A valine on one helix of the DUF5085 domain-containing protein from Lactobacillales marks the site studied here, where the strands of a 64-residue minibinder converge on the target. The structures are models, and every verdict on binding comes from computation rather than experiment.

Target sequence: MFNKRKEKKEIRVGFNQTIHFENVVSRYYQVDLKDFAKVFEDFITTVVQSGYTPTSNFFYAINSDLEDPIDMLLQVFIPVEEEKSYELPEEYRYQSYYEIINMLGVRVEGDSEDQFSEGIRMLVEQIVDMDAELASPPFYFVNQIDGKTFTDILIKISE

Starting binder: MSLKERVERLRRRFPDYVSMLIYVRRVGYVLAVRIDGKVEVFEGDEEEIEEVLDELEEYLESLE

The two are predicted to dock like this:
């Protein structure tokens, strides 16, 4: 009898989620997990010093090959107020429109690996249950609400 | 044989049971299987998933 099943928590998976922002600045980083905090700080500081005004918190995606754990290509995004693109350093991208539709999403409390594991498990279970396929890496939105940290994890699917 | 290759072989042999193996940075390997119409998901490092696959393969072979 198979007995290594891990018990899941009652987390609600959201359907038909959308990432939608106008005026988004982003940058790719090839970094180790331990350097994420420094990357986020560098990203935000550079965007602000370039003259842009963030309109919401940053979010990020890890665009690593999901079948190969060798390299991690982190992309950090932040929506800004301004419609400018010519005042950014070389590695920074400006997009007037950023949208990903048909996403599944979950919210977990916290931003640790255990919380991410729980959220990813719920998303994968739902994807397999509906016979869908992954169509994007996970996107992470870390928010503070009433002094607590919540992380929204979104993945695009295709059927 | 790598985990990817092992899972691919199990998917071919037992297509109704083994659904996918992916690697998610910050989480590790994520293995999804379907047992009796119910999806079960496991995560862990390579060794942990190898142990799951050992038990899974033994179970599946007992059904043949």
């Amino acid at each position: 009898m198979f007995n290594k099943r891990k018990e899941k928590k009652e987390i609600r998976v959201g359907f038909n989620q959308t990432i939608h922002f106008e005026n988004v600045v982003s940058r790719y980083y090839q970094v180790d997990l331990k350097d994420f905090a420094k990357v986020f700080e560098d990203f935000i500081t550079t965007v602000v010093q370039s003259g842009y005004t963030p309109t919401s918190n940053f979010f990020y995606a890890i665009n690593s090959d999901l079948e190969d754990p060798i390299d991690m290509l982190l992309q950090v995004f932040i929506p800004v107020e301004e419609e400018k693109s010519y005042e950014l350093p070389e590695e920074y991208r400006y997009q007037s429109y950023y949208e990903i539709i048909n996403m599944l999403g979950v919210r977990v409390e916290g931003d640790s690996e255990d919380q991410f594991s729980e959220g990813i498990r719920m998303l994968v279970e739902q994807i397999v249950d509906m016979d869908a396929e992954l169509a994007s890496p996970p996107f992470y939105f870390v928010n503070q609400i009433d002094g607590k940290t919540f992380t929204d994890i979104l993945i695009k699917i295709s059927e | 044989m790598s985990l990817k290759e092992r899972v691919e072989r199990l998917r071919r042999r037992f297509p109704d049971y083994v659904s996918m193996l992916i690697y998610v940075r910050r989480v590790g390997y994520v293995l999804a299987v379907r047992i009796d119409g119910k999806v079960e998901v496991f995560e862990g490092d390579e060794e942990e998933i190898e142990e799951v696959l050992d038990e899974l393969e033994e179970y599946l072979e007992s059904l043949e």

That valine is the target's V128. Each variant is built on the best design so far, called the reference, and is compared with it. All substitutions are in the binder.

Grafting R25->K and R34->A onto the starting design loosens its predicted grip. R25 lies in a loop against target I62 and M72, while R34, on the second strand, hydrogen-bonds to the backbone of target V128 and pairs with D131. Alanine can make neither polar link, but the variant cannot be placed reliably and neither change is isolated.

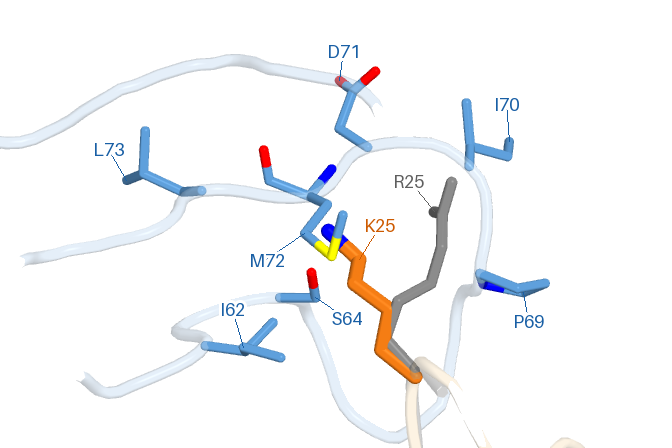
R25->K, laid onto the earlier pose near target I62 and M72, with the old side chain gray, the new one orange and target residues blue. The close-ups each come from a single predicted structure, whose polar contacts are dashed; the text counts only contacts that most of the models share.

The model reports impaired binding for V39->P with E40->P. On the third strand, V39 meets target E125, V128 and D129, and E40 forms a salt bridge with target R5. No dependable pose emerges, perhaps because consecutive prolines distort the strand while also removing the charge.

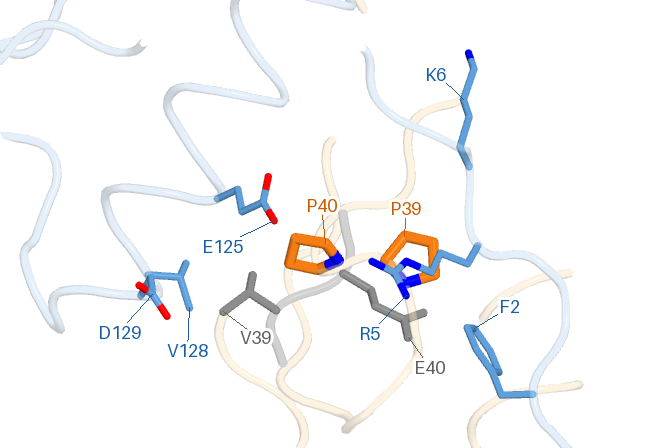
V39->P and E40->P, laid onto the earlier pose near target R5, E125, V128 and D129.

As far as predicted binding goes, V30->L is beneficial. The valine on the second strand touches target V124, whereas leucine reaches I120 and R121, so its extra length probably suits this greasy stretch of helix. Binder R25 also trades its contact with target I62 for a hydrogen bond to the I70 backbone. This variant becomes the reference.

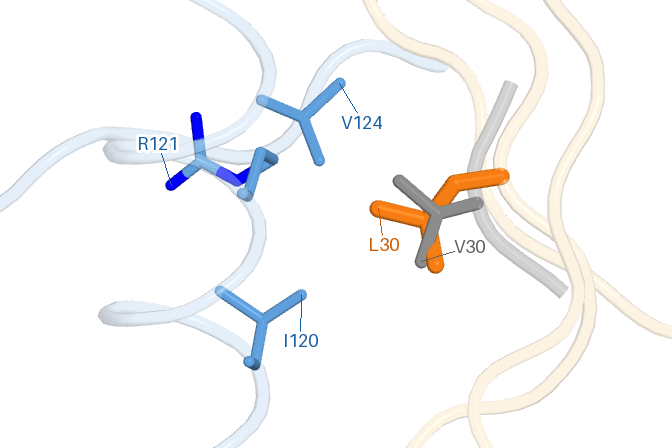
V30->L beside target I120, R121 and V124.

Applied together, V27->R, V39->I and E43->V are predicted to be detrimental. In the reference, V27 rests on target S117, V39 lies across E125, V128 and D129, and E43 pairs with target K6 and hydrogen-bonds to S117. Losing the glutamate or enlarging either valine could be responsible, but the pose is too uncertain to say.

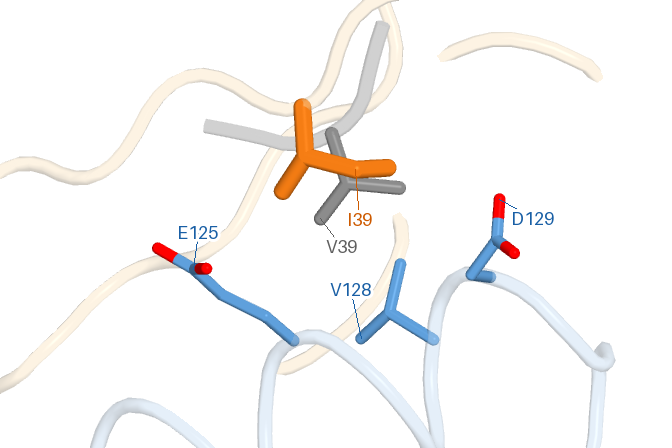
V39->I beside target E125, V128 and D129.

When V27->I is introduced alone, the modelled complex is weaker. Isoleucine adds only a methylene to the residue facing target S117, yet the binder's placement becomes unreliable. Together with the arginine variant, this suggests little spare room at the start of the second strand.

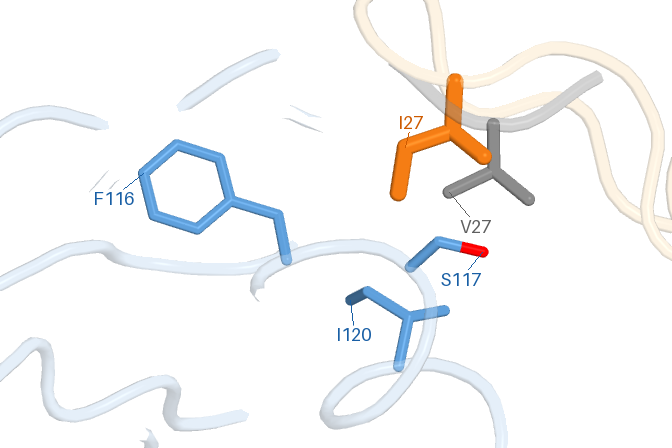
V27->I beside target F116, S117 and I120.

Adding Y23->T, V41->E and E51->Y to the reference greatly loosens its predicted hold. Y23 touches target P69 and shares a backbone hydrogen bond with L66, V41 lies against target R121 and E125, and E51 pairs with target K4. The variant, which has no settled pose, removes a ring and a salt bridge and puts an acid near target E125. Any of these might contribute.

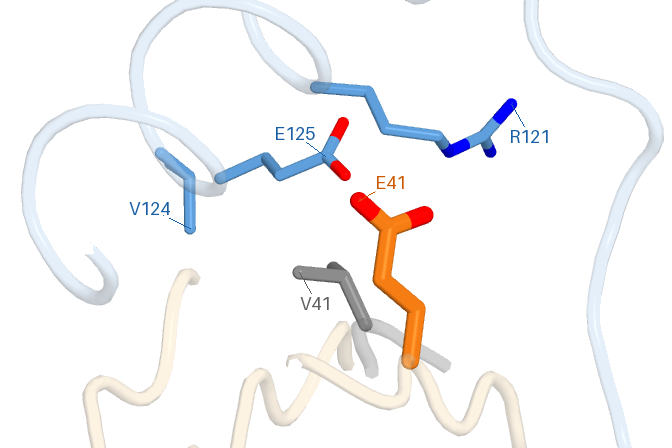
V41->E beside target R121, V124 and E125.

The model gives improved binding for R25->P. The arginine's hydrogen bonds to target D65 and the P69 to D71 backbone disappear, but proline keeps the contact with M72 and regains I62. Binder Y23 acquires a backbone hydrogen bond to target S64, while L30 leaves R121. A compact, rigid ring plausibly fits this nonpolar patch and steadies the loop as a long basic chain would not. The proline is carried forward.

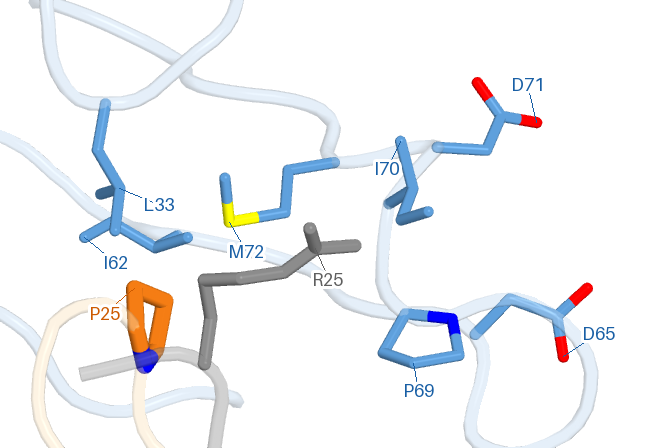
R25->P beside target I62, P69 and M72.

For predicted binding, the combination of S2->F, R26->K and A32->I is very detrimental. S2 has no consistent partner, R26 lies against target L33 and pairs with E113, and A32 just grazes target V124 and V128. Crowding at position 32 or loss of the guanidinium group may matter, although no trustworthy pose is available to test either idea.

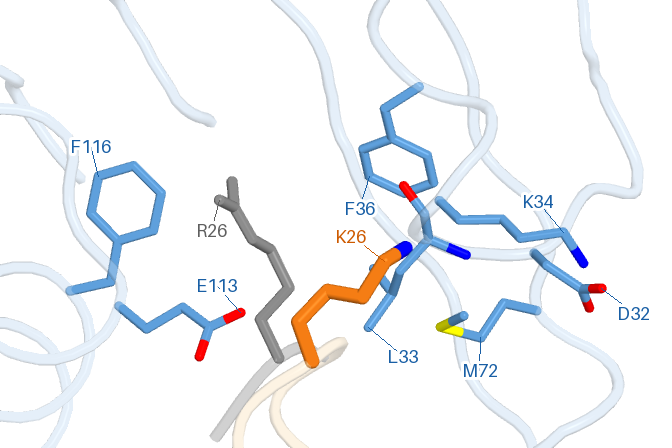
R26->K, laid onto the earlier pose near target D32, L33 and E113.

On its own, M20->I is predicted to harm binding. This first-strand residue keeps target V128 and L134 and adds I127, while binder I22 and A32 also gain contacts. However, binder S19 leaves target V128 and Y23 loses its bond to S64. These mixed changes do not clearly explain the decline.

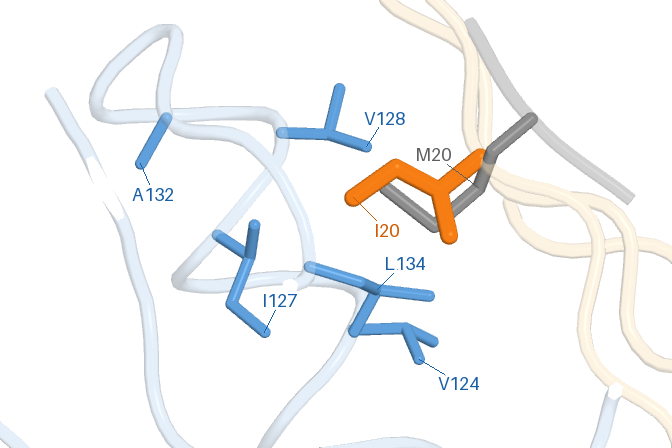
M20->I beside target I127, V128 and L134.

When M20->I is introduced with R11->K and L21->I, the modelled complex is tighter. K11, on the first helix, preserves the salt bridge to target E133, and position 21 shifts from brushing target L66 to brushing L134. I20 now sits among target V124, I127 and L134, and binder I22 gains I120 and P138. Binder V18 takes over from S19 on target V128, though the contact of binder K4 with E67 and the bond from R34 to V128 are lost. Since I20 alone is unfavorable, the gain seems to depend on one or both companions, perhaps through reseating of the strand. All three enter the reference.

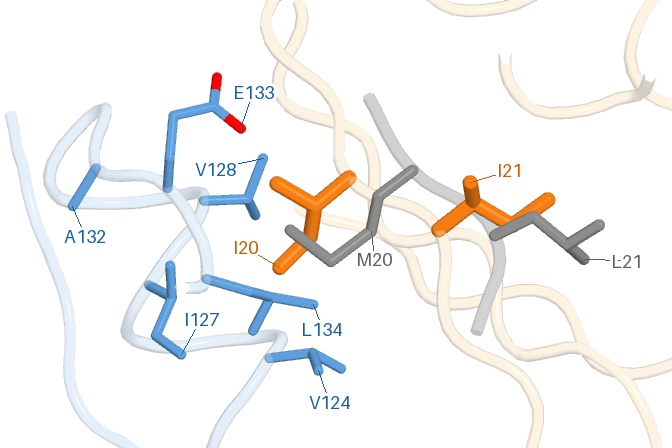
M20->I and L21->I beside target V124, I127, E133 and L134.

Placing R34->L in the reference sharply loosens its predicted grip. Arginine lies along target D129 and hydrogen-bonds to its backbone, whereas leucine only skims V128. The end of this helix appears to call for a long hydrogen-bond donor, consistent with the earlier alanine variant.

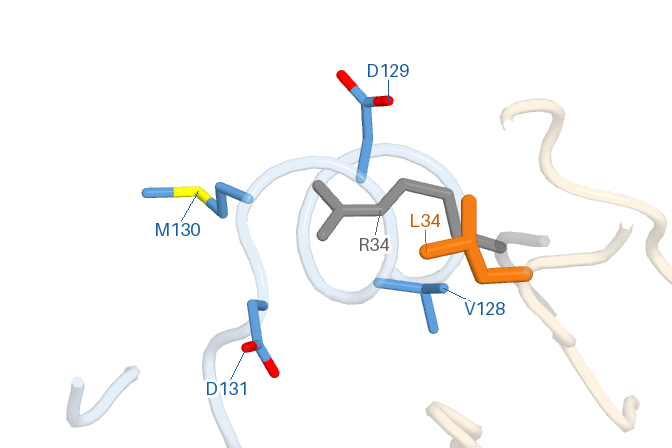
R34->L beside target V128, D129 and D131.

The model indicates severely impaired binding for I22->F. Isoleucine nestles among target I120, L134 and P138, and with phenylalanine no reliable arrangement is found. Both are hydrophobic, so the ring's size or shape is the likely difficulty.

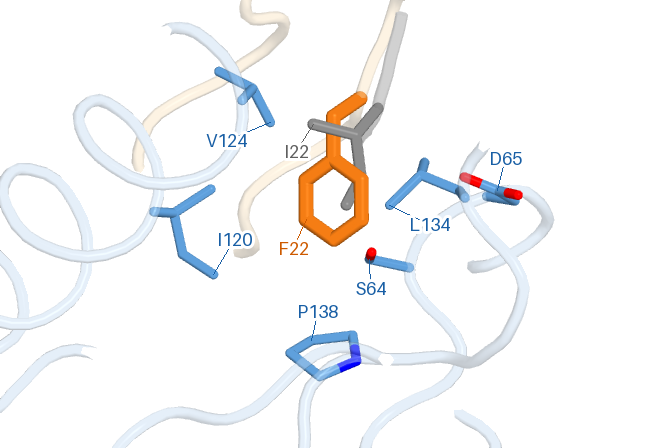
I22->F beside target I120, L134 and P138.

In terms of predicted binding, A32->Y is strongly detrimental. Alanine fits against target V124 and V128. With tyrosine the binder adopts a different pose, in which the ring meets target I44, T45 and V48 and hydrogen-bonds to T45. The original site probably cannot accommodate it, in keeping with the variant containing I32.

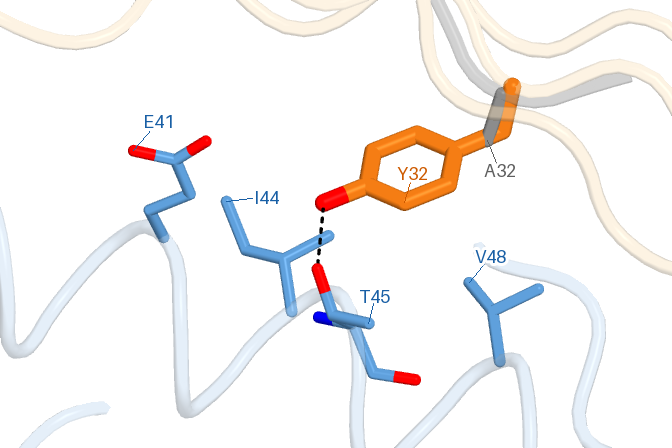
A32->Y beside target I44, T45 and V48, with the old binder laid onto the new pose.

Applied jointly, R26->K and Y29->E are predicted to be highly damaging. R26 pairs with target D32 and touches L33 and E113, while Y29 has no regular partner. The pose becomes indeterminate. Both variants containing K26 fare badly, hinting that charge alone is insufficient, but neither isolates it.

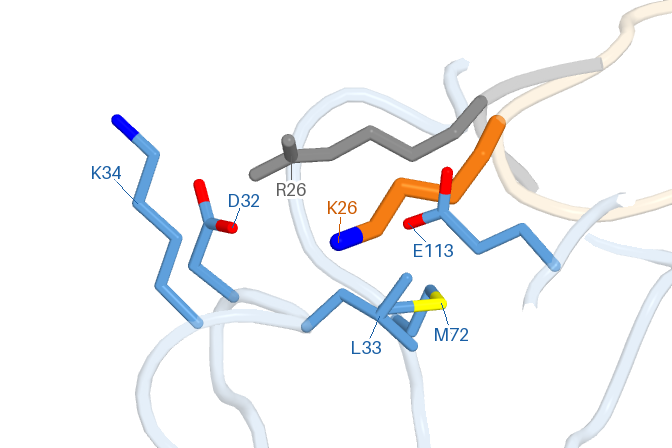
R26->K, laid onto the earlier pose near target D32, L33 and E113.

When V18->W, I20->F and V39->Q are introduced, the modelled complex is far weaker. V18 and V39 both touch target V128, and I20 lies among V124, I127 and L134. Two large rings and a polar amide may disrupt this close aliphatic fit, though without a credible pose their effects cannot be separated.

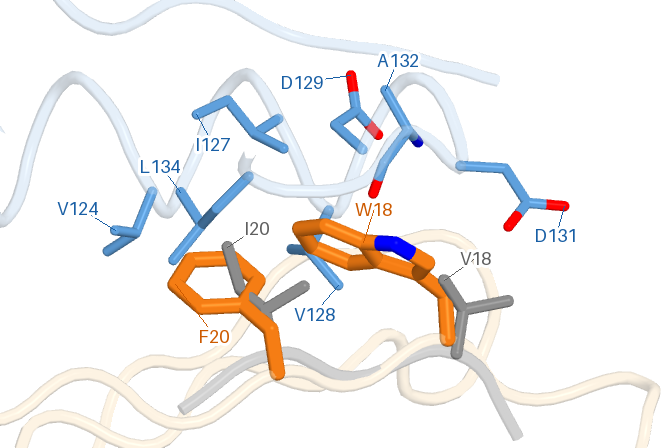
I20->F and V18->W, laid onto the earlier pose near target V124, I127, V128 and L134.

Grafting I20->Q onto the reference loosens its predicted hold. Glutamine leaves target V124, I127 and L134 for V128 and E133, and a restored bond from binder R34 to the V128 backbone does not compensate. The hydrophobic patch is presumably better covered by isoleucine or methionine than by an amide.

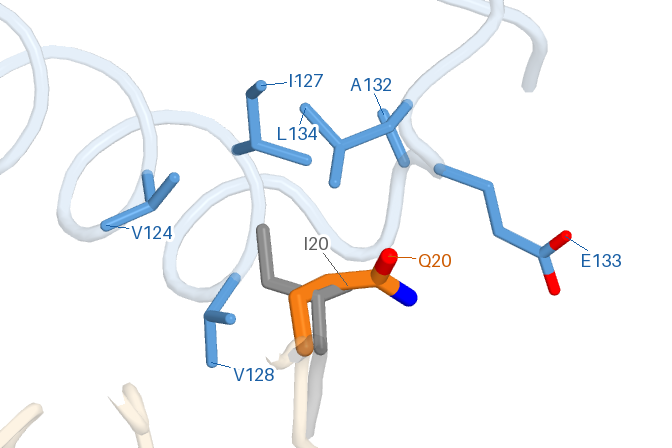
I20->Q beside target I127, V128, E133 and L134.

The model shows improved binding for K4->S with F42->Y. On the first helix, lysine's salt bridge to target D65 gives way to a serine contact with L66. Position 42 has no lasting target contact in either form. A smaller residue may let the helix approach the target's loop, but neither substitution can be credited alone. Both are retained.

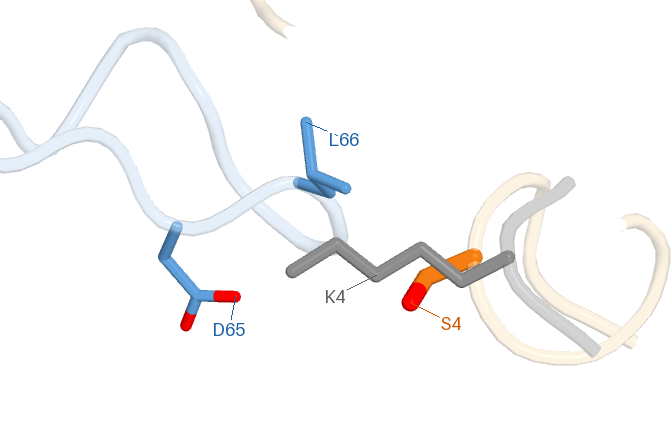
K4->S beside target D65 and L66.

This last variant is the best overall, with a confidently modelled interface and far better predicted binding than the start. It carries K4->S, R11->K, M20->I, L21->I, R25->P, V30->L and F42->Y.

Final binder: MSLSERVERLKRRFPDYVSIIIYVPRVGYLLAVRIDGKVEVYEGDEEEIEEVLDELEEYLESLE

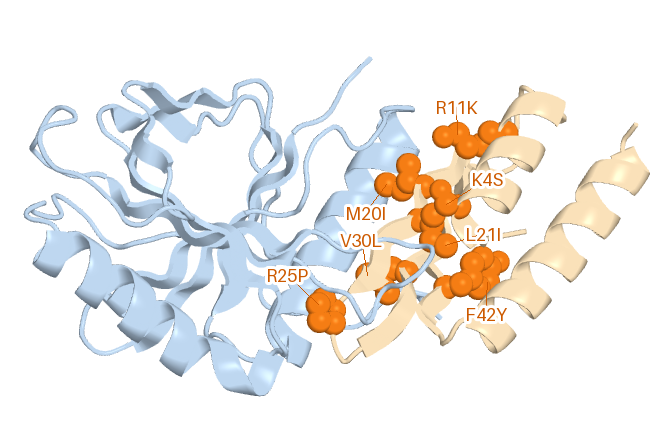
The final complex, with the target pale blue, the binder pale orange and side chains that differ from the start as orange spheres.

The predictions favor closely fitted aliphatic side chains over target I120, V124, I127, V128 and L134: isoleucine at binder position 22, leucine at 30, alanine at 32 and, in the company of K11 and I21, isoleucine at 20. They also favor proline at 25 against target I62 and M72, valine at 27 against S117, and arginine at 34 beside D129. Evidence for keeping R26 near target E113, and valines at 18, 39 and 41, comes only from combined substitutions. The changes to avoid are aromatic rings at 22 or 32, extra bulk at 27, a polar amide at 20, a short nonpolar residue at 34 and consecutive prolines in the third strand.